# Side-chain swaps in a nanobody against an alpha-L-iduronidase-like protein

A tyrosine stood out among the aliphatic residues on the strands of this site, offering both a ring to lean against and a hydroxyl for hydrogen bonding. The target was an alpha-L-iduronidase-like protein from Clupeocephala, possibly a single domain of it, and the binder was a 122-residue nanobody. All structures and binding effects described here were predicted by computation, and none is an experimental measurement.

Target sequence: MDLCQSHLMAQTLKAALPVPSVLLVHVCAQSKEVPDQVNGVRFITITKGQVLIIWKDHCIGTKCIKTYEVEFSKDETAFQRINQRETIFTYYTYSPESLEVSGYYRVRAVDYWGRNGEYSVTEKYSENW

Starting nanobody: QVQLVESGGGVVQAGGSLRLSCAASGSISNSILLAWYRQAPGNVRRLVAAIIGGQTLMNYEDSVRGRFTISRDNAENTVSLQMNSLKPEDTAIYYCNVVHYSWGDNETYESWGQGTQVTVSS

Co-folded model of the target and the binder:
Amino acid sequence: MDLCQSHLMAQTLKAALPVPSVLLVHVCAQSKEVPDQVNGVRFITITKGQVLIIWKDHCIGTKCIKTYEVEFSKDETAFQRINQRETIFTYYTYSPESLEVSGYYRVRAVDYWGRNGEYSVTEKYSENW
Amino acid sequence: QVQLVESGGGVVQAGGSLRLSCAASGSISNSILLAWYRQAPGNVRRLVAAIIGGQTLMNYEDSVRGRFTISRDNAENTVSLQMNSLKPEDTAIYYCNVVHYSWGDNETYESWGQGTQVTVSS
């Protein structure tokens, strides 16, 4: 099993099974570095006011991820967290009541020790409706 | 990547029903998005119905709500659209769309079918 599969299995076990915390900590104990920078942020338009945000987390150098933090800004001056629940997969569906989804997005990984990777390159989404 | 083949389109009178089917060449069990879009002549492609995997949410365009039902069959790797009470304005090419994560190369792919024509006559 390569490093990418070990990382994904640890996240899947936490999300899918009531795995004991000791087991999850043991699987992640070999990670001593902060999470890598997330890359490849891109978008799939679902409909008006609803966008699917997708990114990549390169498994080589990837640590045990507790959550991704997804942030949005209309003008790049102030980013706000838009995912309120733990996001352990490399996608997020954004559906604000305001329907305002055009703007700038960035993503970072946060590990089980609360350490942050660098934010991804900021990517712009422009809705065409 | 999965290949998608739509079927079930055709000509039907207003008030009638059709069931569209989208057969995927691979598993759709862990798909991020399963959707039907349609494109009428002179218009852009627009969402009809979607199953959003991460939220287990079914999303419908307002004009089809209550008349159309999207469903999935993971055993047969099929996405379906049941269309009841069809109207002439439902005439369009219907496209199946799947967004899925590929574990083998750590990539997310978007796949589209080639479309199936639905024509609703008065």

Residues are numbered sequentially along each chain, without an antibody scheme. At the start, the binder's CDR1 residues Ile32 and Leu33, with Val99, Thr108 and Glu110 of CDR3, covered a hydrophobic patch formed by target Ile44, Ile46, Leu52, Ile54 and that tyrosine, Tyr91. Binder Tyr37 and Asn59 added hydrogen bonds to the target's Ile46 backbone and Gln50, respectively. Each variant was made from the best design so far, called the parent, and compared with it.

## 1. I52L+T108K

I52L+T108K was predicted to be damaging. In CDR2, binder Ile52 had rested against target Thr93, whereas leucine only grazed Thr93 and Tyr91. In CDR3, Thr108 had touched target Ile54 and made a backbone hydrogen bond to Arg42. Lysine lost both and met Ile44 in a different binding arrangement. A positive charge may sit poorly between an arginine and hydrophobic side chains, though neither swap was isolated.

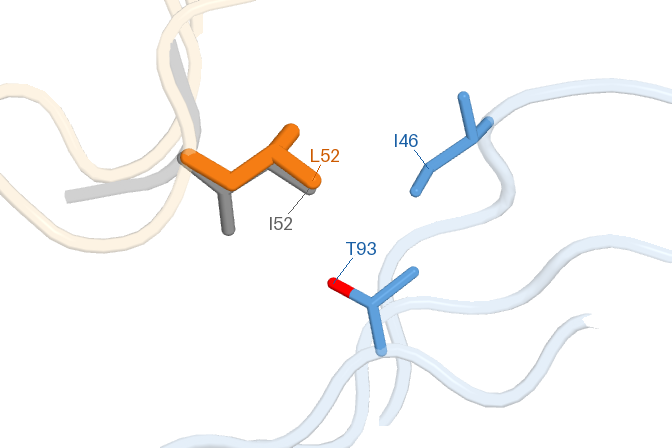
I52L near target Ile46 and Thr93, with the old binder overlaid on the new pose, the old side chain gray, the new one orange and target residues blue. Here and below, any dashes link polar atoms that lie close in one sampled model; the description keeps to bonds found in a majority of the models.

## 2. Q55L+G104W

The Q55L+G104W pair was predicted to be advantageous. Neither binder position, 55 in CDR2 or 104 in CDR3, held a lasting contact with the target before or after, so the contacts did not explain the gain. Replacing glycine can restrict a loop's flexibility, which was one possible cause. This variant became the parent.

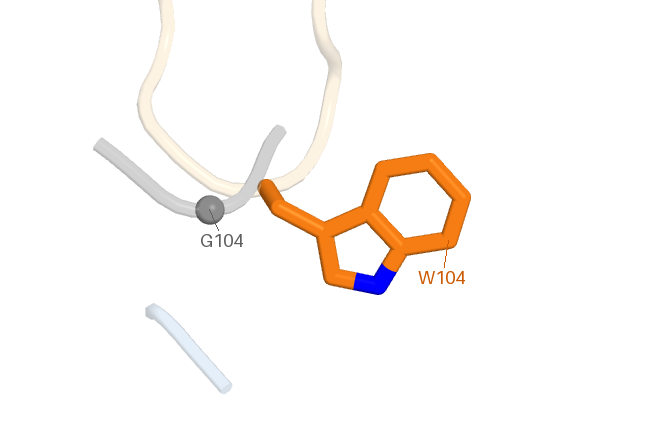
G104W, with no target residue close enough to be drawn.

## 3. L57F+Y101R

L57F+Y101R was expected to be damaging. Binder position 57 in CDR2 only brushed target Gln50 with either side chain. Tyr101 in CDR3 had lain against target Phe89, Thr90 and Tyr91, and arginine exchanged that packing for hydrogen bonds to Thr90 and the backbones of Trp55 and Thr90. The binder moved, its Ile52 settling against target Thr93 while its Leu33 left target Ile46. The new polar contacts apparently did not repay the disturbance.

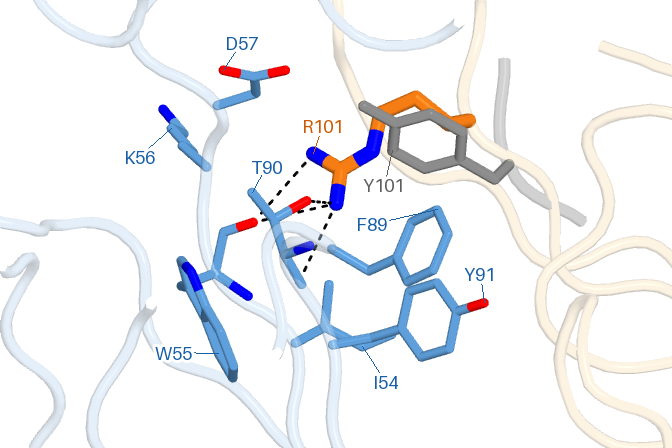
Y101R among target Trp55, Phe89, Thr90 and Tyr91.

## 4. N59Y+T108V

Swapping in N59Y+T108V was predicted to be severely damaging. Binder Asn59 in CDR2 had hydrogen-bonded to target Gln50, and the bulkier tyrosine lay against Thr47 instead. Val108 preserved the contacts with target Arg42 and Ile54 and added Tyr91, while binder Val99 lost target Ile44. Since valine gave up none of threonine's contacts, position 59 was the likelier source of harm.

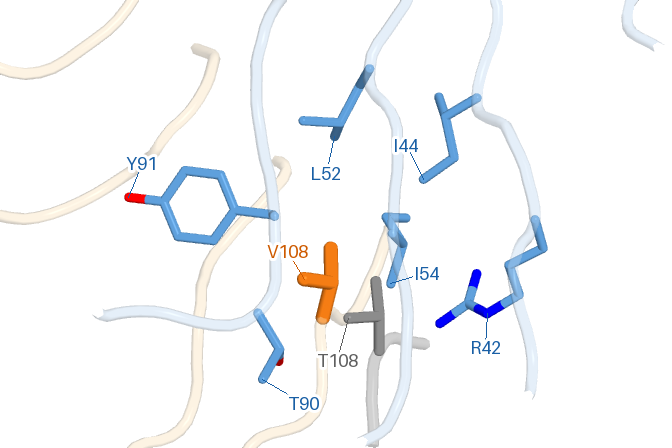
T108V beside target Arg42, Ile54 and Tyr91.

## 5. I32M+I52H

For I32M+I52H, the predicted effect was severely damaging. Binder Ile32 had nestled against target Leu52 and Tyr91, while binder Ile52 had only skimmed target Ile46, Gln50 and Thr93. The variant could not be placed reliably, so its contacts were unknown. Flexible methionine may have filled the hydrophobic patch less well than branched isoleucine, but histidine could also have been responsible.

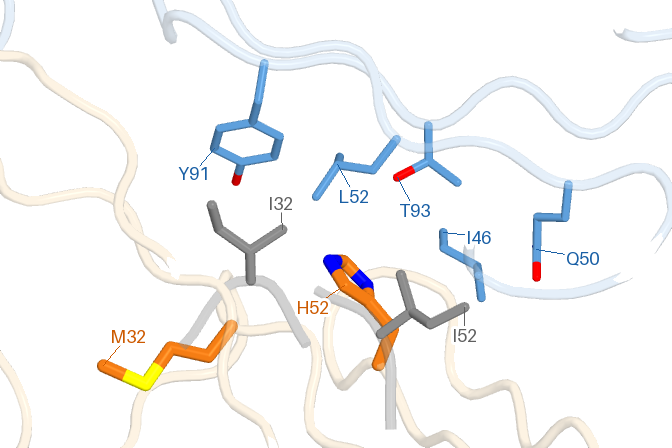
I32M and I52H with target Ile46, Gln50, Leu52, Tyr91 and Thr93.

## 6. I32M+W103Y

I32M+W103Y was also predicted to be severely damaging, and again no dependable arrangement emerged. The swaps replaced binder Ile32, against target Leu52 and Tyr91, and CDR3's Trp103, which in this parent touched target Met9. Methionine at 32 was common to this variant and the previous one, which made it the leading suspect without proving the case.

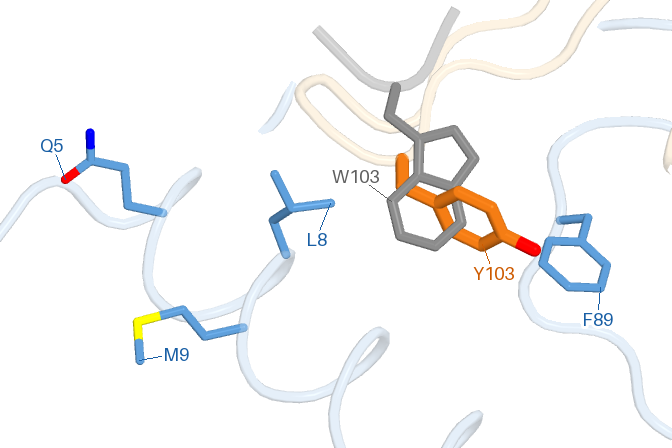
W103Y near target Leu8, Met9 and Phe89.

## 7. Y101D+T108I

Y101D+T108I was predicted to be tolerated, leaving the parent in place. Binder Asp101 gave up the tyrosine's packing with target Phe89 and Thr90 and only just reached Tyr91. Ile108 kept the Arg42 backbone bond and the Ile54 contact while extending to Tyr91, and framework Tyr37 gained a hydrogen bond to the target's Thr45 backbone. These gains may have offset the missing ring.

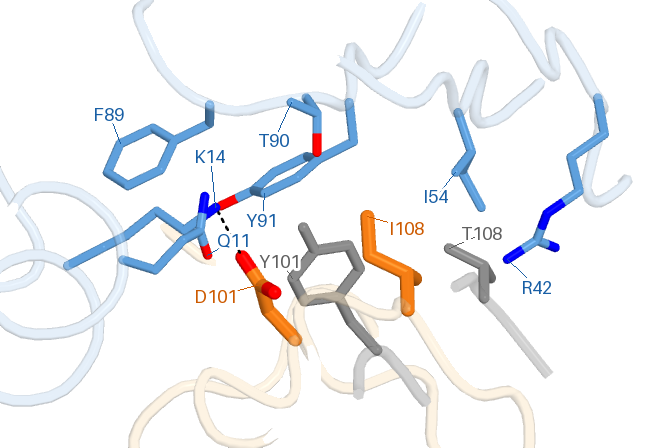
T108I and Y101D with target Arg42, Ile54, Phe89, Thr90 and Tyr91.

## 8. N106H+E107H

The neighboring CDR3 swaps N106H+E107H were predicted to be damaging. Binder Asn106 had brushed target Thr90, whereas histidine leaned against Gln11 and Ile60. Position 107 stayed marginally in touch with target Lys56. Glu107 had formed a salt bridge with that lysine in the starting design, so removing its negative charge may have cost some attraction, although the contacts gave no clear explanation.

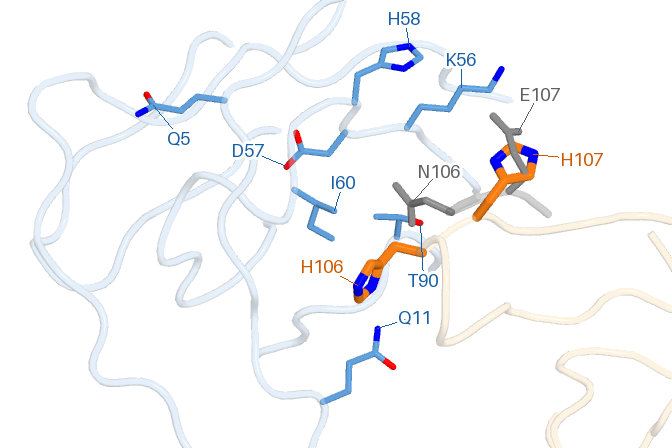
N106H and E107H near target Gln11, Lys56, Ile60 and Thr90.

## 9. I52F+N106V

With I52F+N106V, the expected outcome was severely damaging. Binder Phe52 pressed against target Ile46, which isoleucine had only skimmed. Val106 left target Thr90 for Cys59 and a main-chain hydrogen bond with Asp57.

The binder slid as well. Its Tyr37 switched from the target's Ile46 backbone to that of Thr45, its Leu47 moved from target Thr47 to Ile46, and its Arg46 bonded to the target's Asn128 backbone. The bond from binder Asn59 to target Gln50 disappeared. The new contacts seemed a poor exchange for the original alignment.

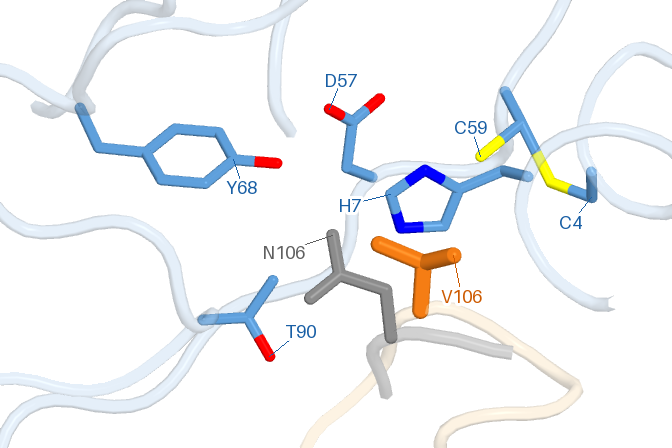
N106V near target Asp57, Cys59 and Thr90, with the old binder overlaid on the new pose.

## 10. L33F+V99I

L33F+V99I was predicted to be severely damaging. Binder Leu33 had contacted target Ile46, and binder Val99 had contacted Ile44. Both swaps added bulk while staying hydrophobic, yet the resulting complex was too uncertain to interpret. This part of the interface may have had little spare room.

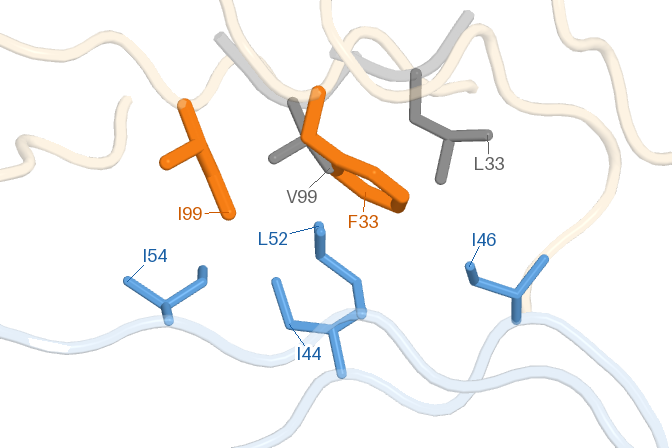
V99I and L33F facing target Ile44, Ile46, Leu52 and Ile54.

## 11. L33F+N59G

The combination L33F+N59G was likewise predicted to be severely damaging, with no trustworthy placement. It put a ring where binder Leu33 had met target Ile46 and removed the side chain that had bonded to target Gln50. Phenylalanine's recurrence strengthened the suspicion of crowding at 33, but losing Asn59 could have been costly in itself.

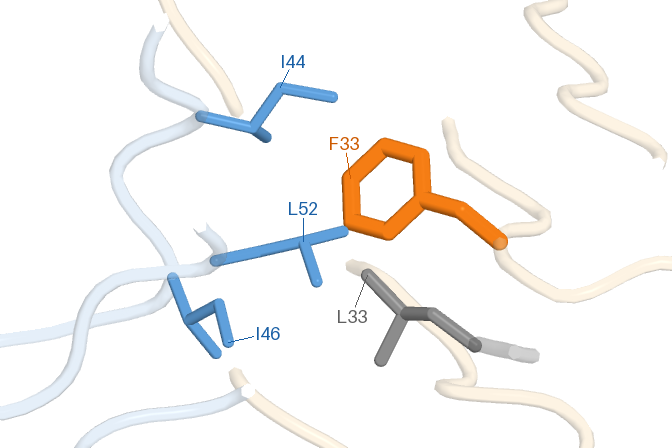
L33F by target Ile44, Ile46 and Leu52.

## 12. W103I+T108M

W103I+T108M was computed to be severely damaging. Binder Trp103 had touched target Met9, and isoleucine found no lasting partner. Met108 lay against target Ile54 and Tyr91 but lacked the backbone bond to Arg42. The binder shifted, and its Glu110 left target Ile44. Unlike beta-branched threonine, valine and isoleucine, methionine may have been less able to hold the extended backbone suited to that bond.

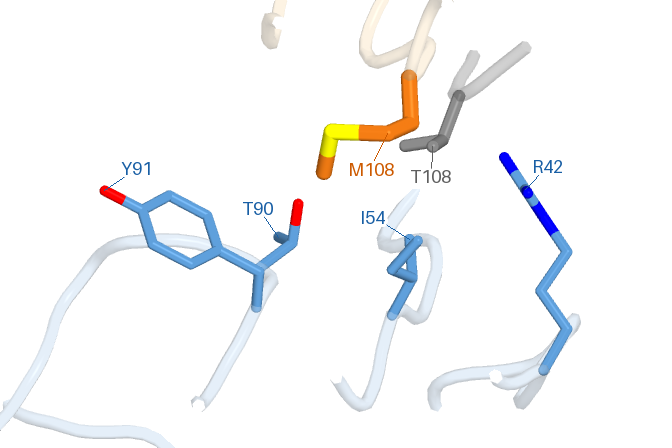
T108M beside target Arg42, Ile54 and Tyr91.

## 13. G54D+T108V

G54D+T108V was predicted to be advantageous. Binder position 54 in CDR2 showed no persistent target contact as glycine or aspartate. Val108 retained the backbone bond to target Arg42 and the Ile54 contact, and added Tyr91. Valine has threonine's shape with a methyl in place of the hydroxyl, which plausibly suited these hydrophobic neighbors. The result also pointed further toward N59Y as the problem in variant 4. Both swaps were carried into the new parent.

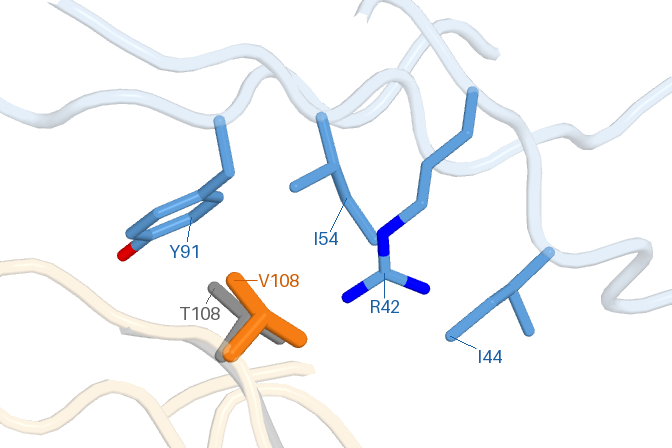
T108V with target Arg42, Ile44, Ile54 and Tyr91, the old binder overlaid on the new pose.

## 14. H100L+W103Y

The predicted effect of H100L+W103Y was advantageous. Binder position 100 in CDR3 had no stable target contact before or after. Trp103 had none in this parent either, whereas Tyr103 settled against target Phe89. That aromatic pairing may have helped, though an indirect effect of Leu100 remained possible. The result made W103Y a less likely cause of the loss in variant 6. This design became the parent.

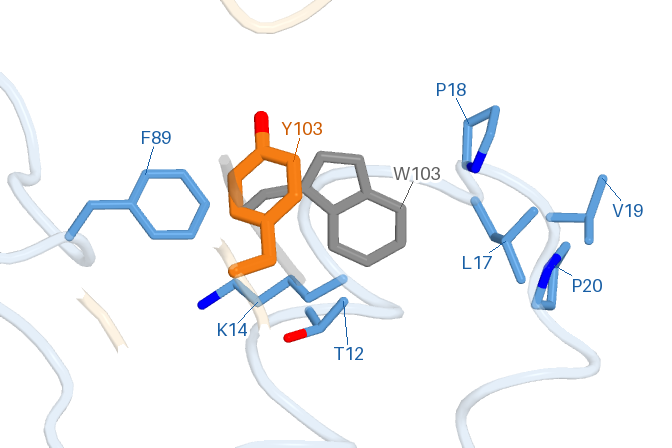
W103Y near target Leu17, Pro18 and Phe89.

## 15. L33V+D54G

L33V+D54G was predicted to be tolerated, and the parent was retained. The smaller binder Val33 still reached target Ile46. In this parent, binder Asp54 lay against target Tyr91 and hydrogen-bonded to Tyr91 and Thr93, and glycine lost all of this. Those bonds therefore appeared dispensable, unless valine compensated, which hinted that Val108 had contributed more to the gain in variant 13.

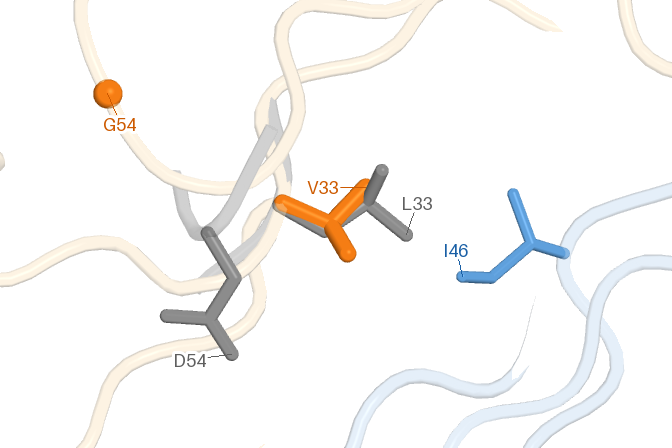
D54G and L33V with target Ile46, the old binder overlaid on the new pose.

## 16. I32T+V108K

Introducing I32T+V108K was predicted to be severely damaging, and the variant had no credible placement. Binder Ile32 had covered target Leu52 and Tyr91, while Val108 had met Ile54 and bonded through its backbone to Arg42. A hydroxyl and a positive charge probably suited this hydrophobic patch poorly, though their effects could not be separated.

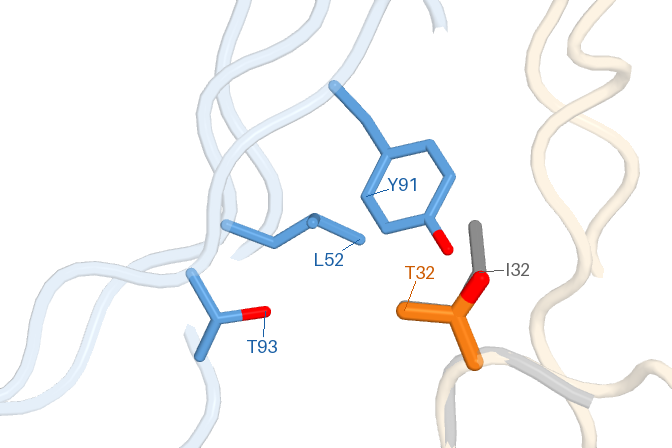
I32T near target Leu52, Tyr91 and Thr93, with the variant overlaid on the earlier design's pose.

## 17. I32W+N59Q

I32W+N59Q was expected to be damaging. Binder Trp32 kept target Tyr91 but traded Leu52 for Ile54, while Gln59 preserved the hydrogen bond to target Gln50. As the binder shifted, its Leu33 lost target Ile46, and its Tyr101 lost Phe89 and the bond to the Thr90 backbone. The large indole may have pushed neighboring loops out of place.

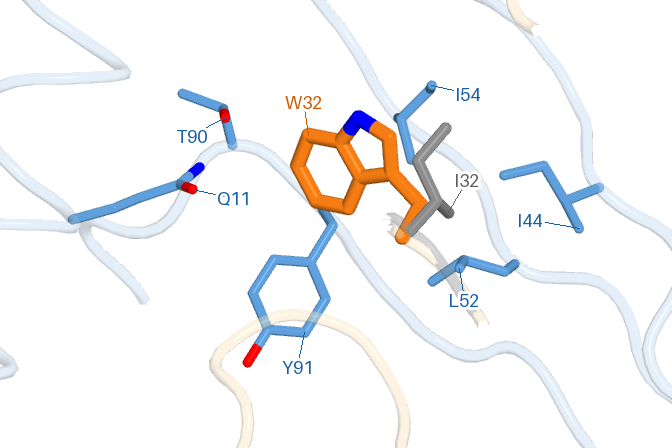
I32W among target Leu52, Ile54 and Tyr91, with the old binder overlaid on the new pose.

## The best design

Variant 14 was the best overall, carrying G54D+Q55L+H100L+W103Y+G104W+T108V. It was predicted to be far better than the starting nanobody, and its interface was modelled with confidence.

Final nanobody: QVQLVESGGGVVQAGGSLRLSCAASGSISNSILLAWYRQAPGNVRRLVAAIIGDLTLMNYEDSVRGRFTISRDNAENTVSLQMNSLKPEDTAIYYCNVVLYSYWDNEVYESWGQGTQVTVSS

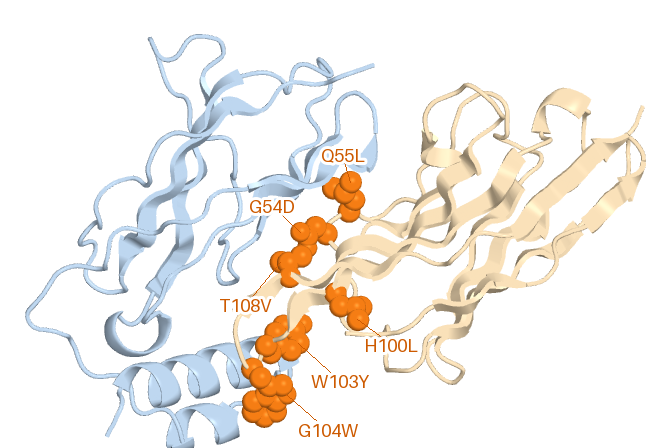
The final complex, with the target pale blue, the binder pale orange and side chains that differ from the start shown as orange spheres.

## What the target wants

The predictions favored compact hydrophobic side chains over the target's strands: isoleucine at binder position 32 against Leu52 and Tyr91, leucine or valine at 33 against Ile46, and a beta-branched residue at 108. There, valine or isoleucine covered target Ile54 and could reach Tyr91 while keeping the backbone bond to Arg42.

Around this core, the best design used tyrosines at 101 and 103 against target Phe89, although aspartate at 101 was tolerated alongside Ile108. Binder Asn59 bonded to target Gln50, Asn106 met Thr90 and Ile60, and Glu110 touched Ile44. Framework Tyr37, Arg46 and Leu47 engaged the target's Ile46 backbone, Trp129 and Thr47, respectively. Binder Asp54 seemed optional.

Because every swap came paired with another, individual warnings remained inferences. The predictions disfavored variants that replaced binder Ile32 or Ile52, put phenylalanine at 33, placed lysine or methionine at 108, or removed the amide at 59. They favored keeping the existing alignment over gaining new contacts that displaced it.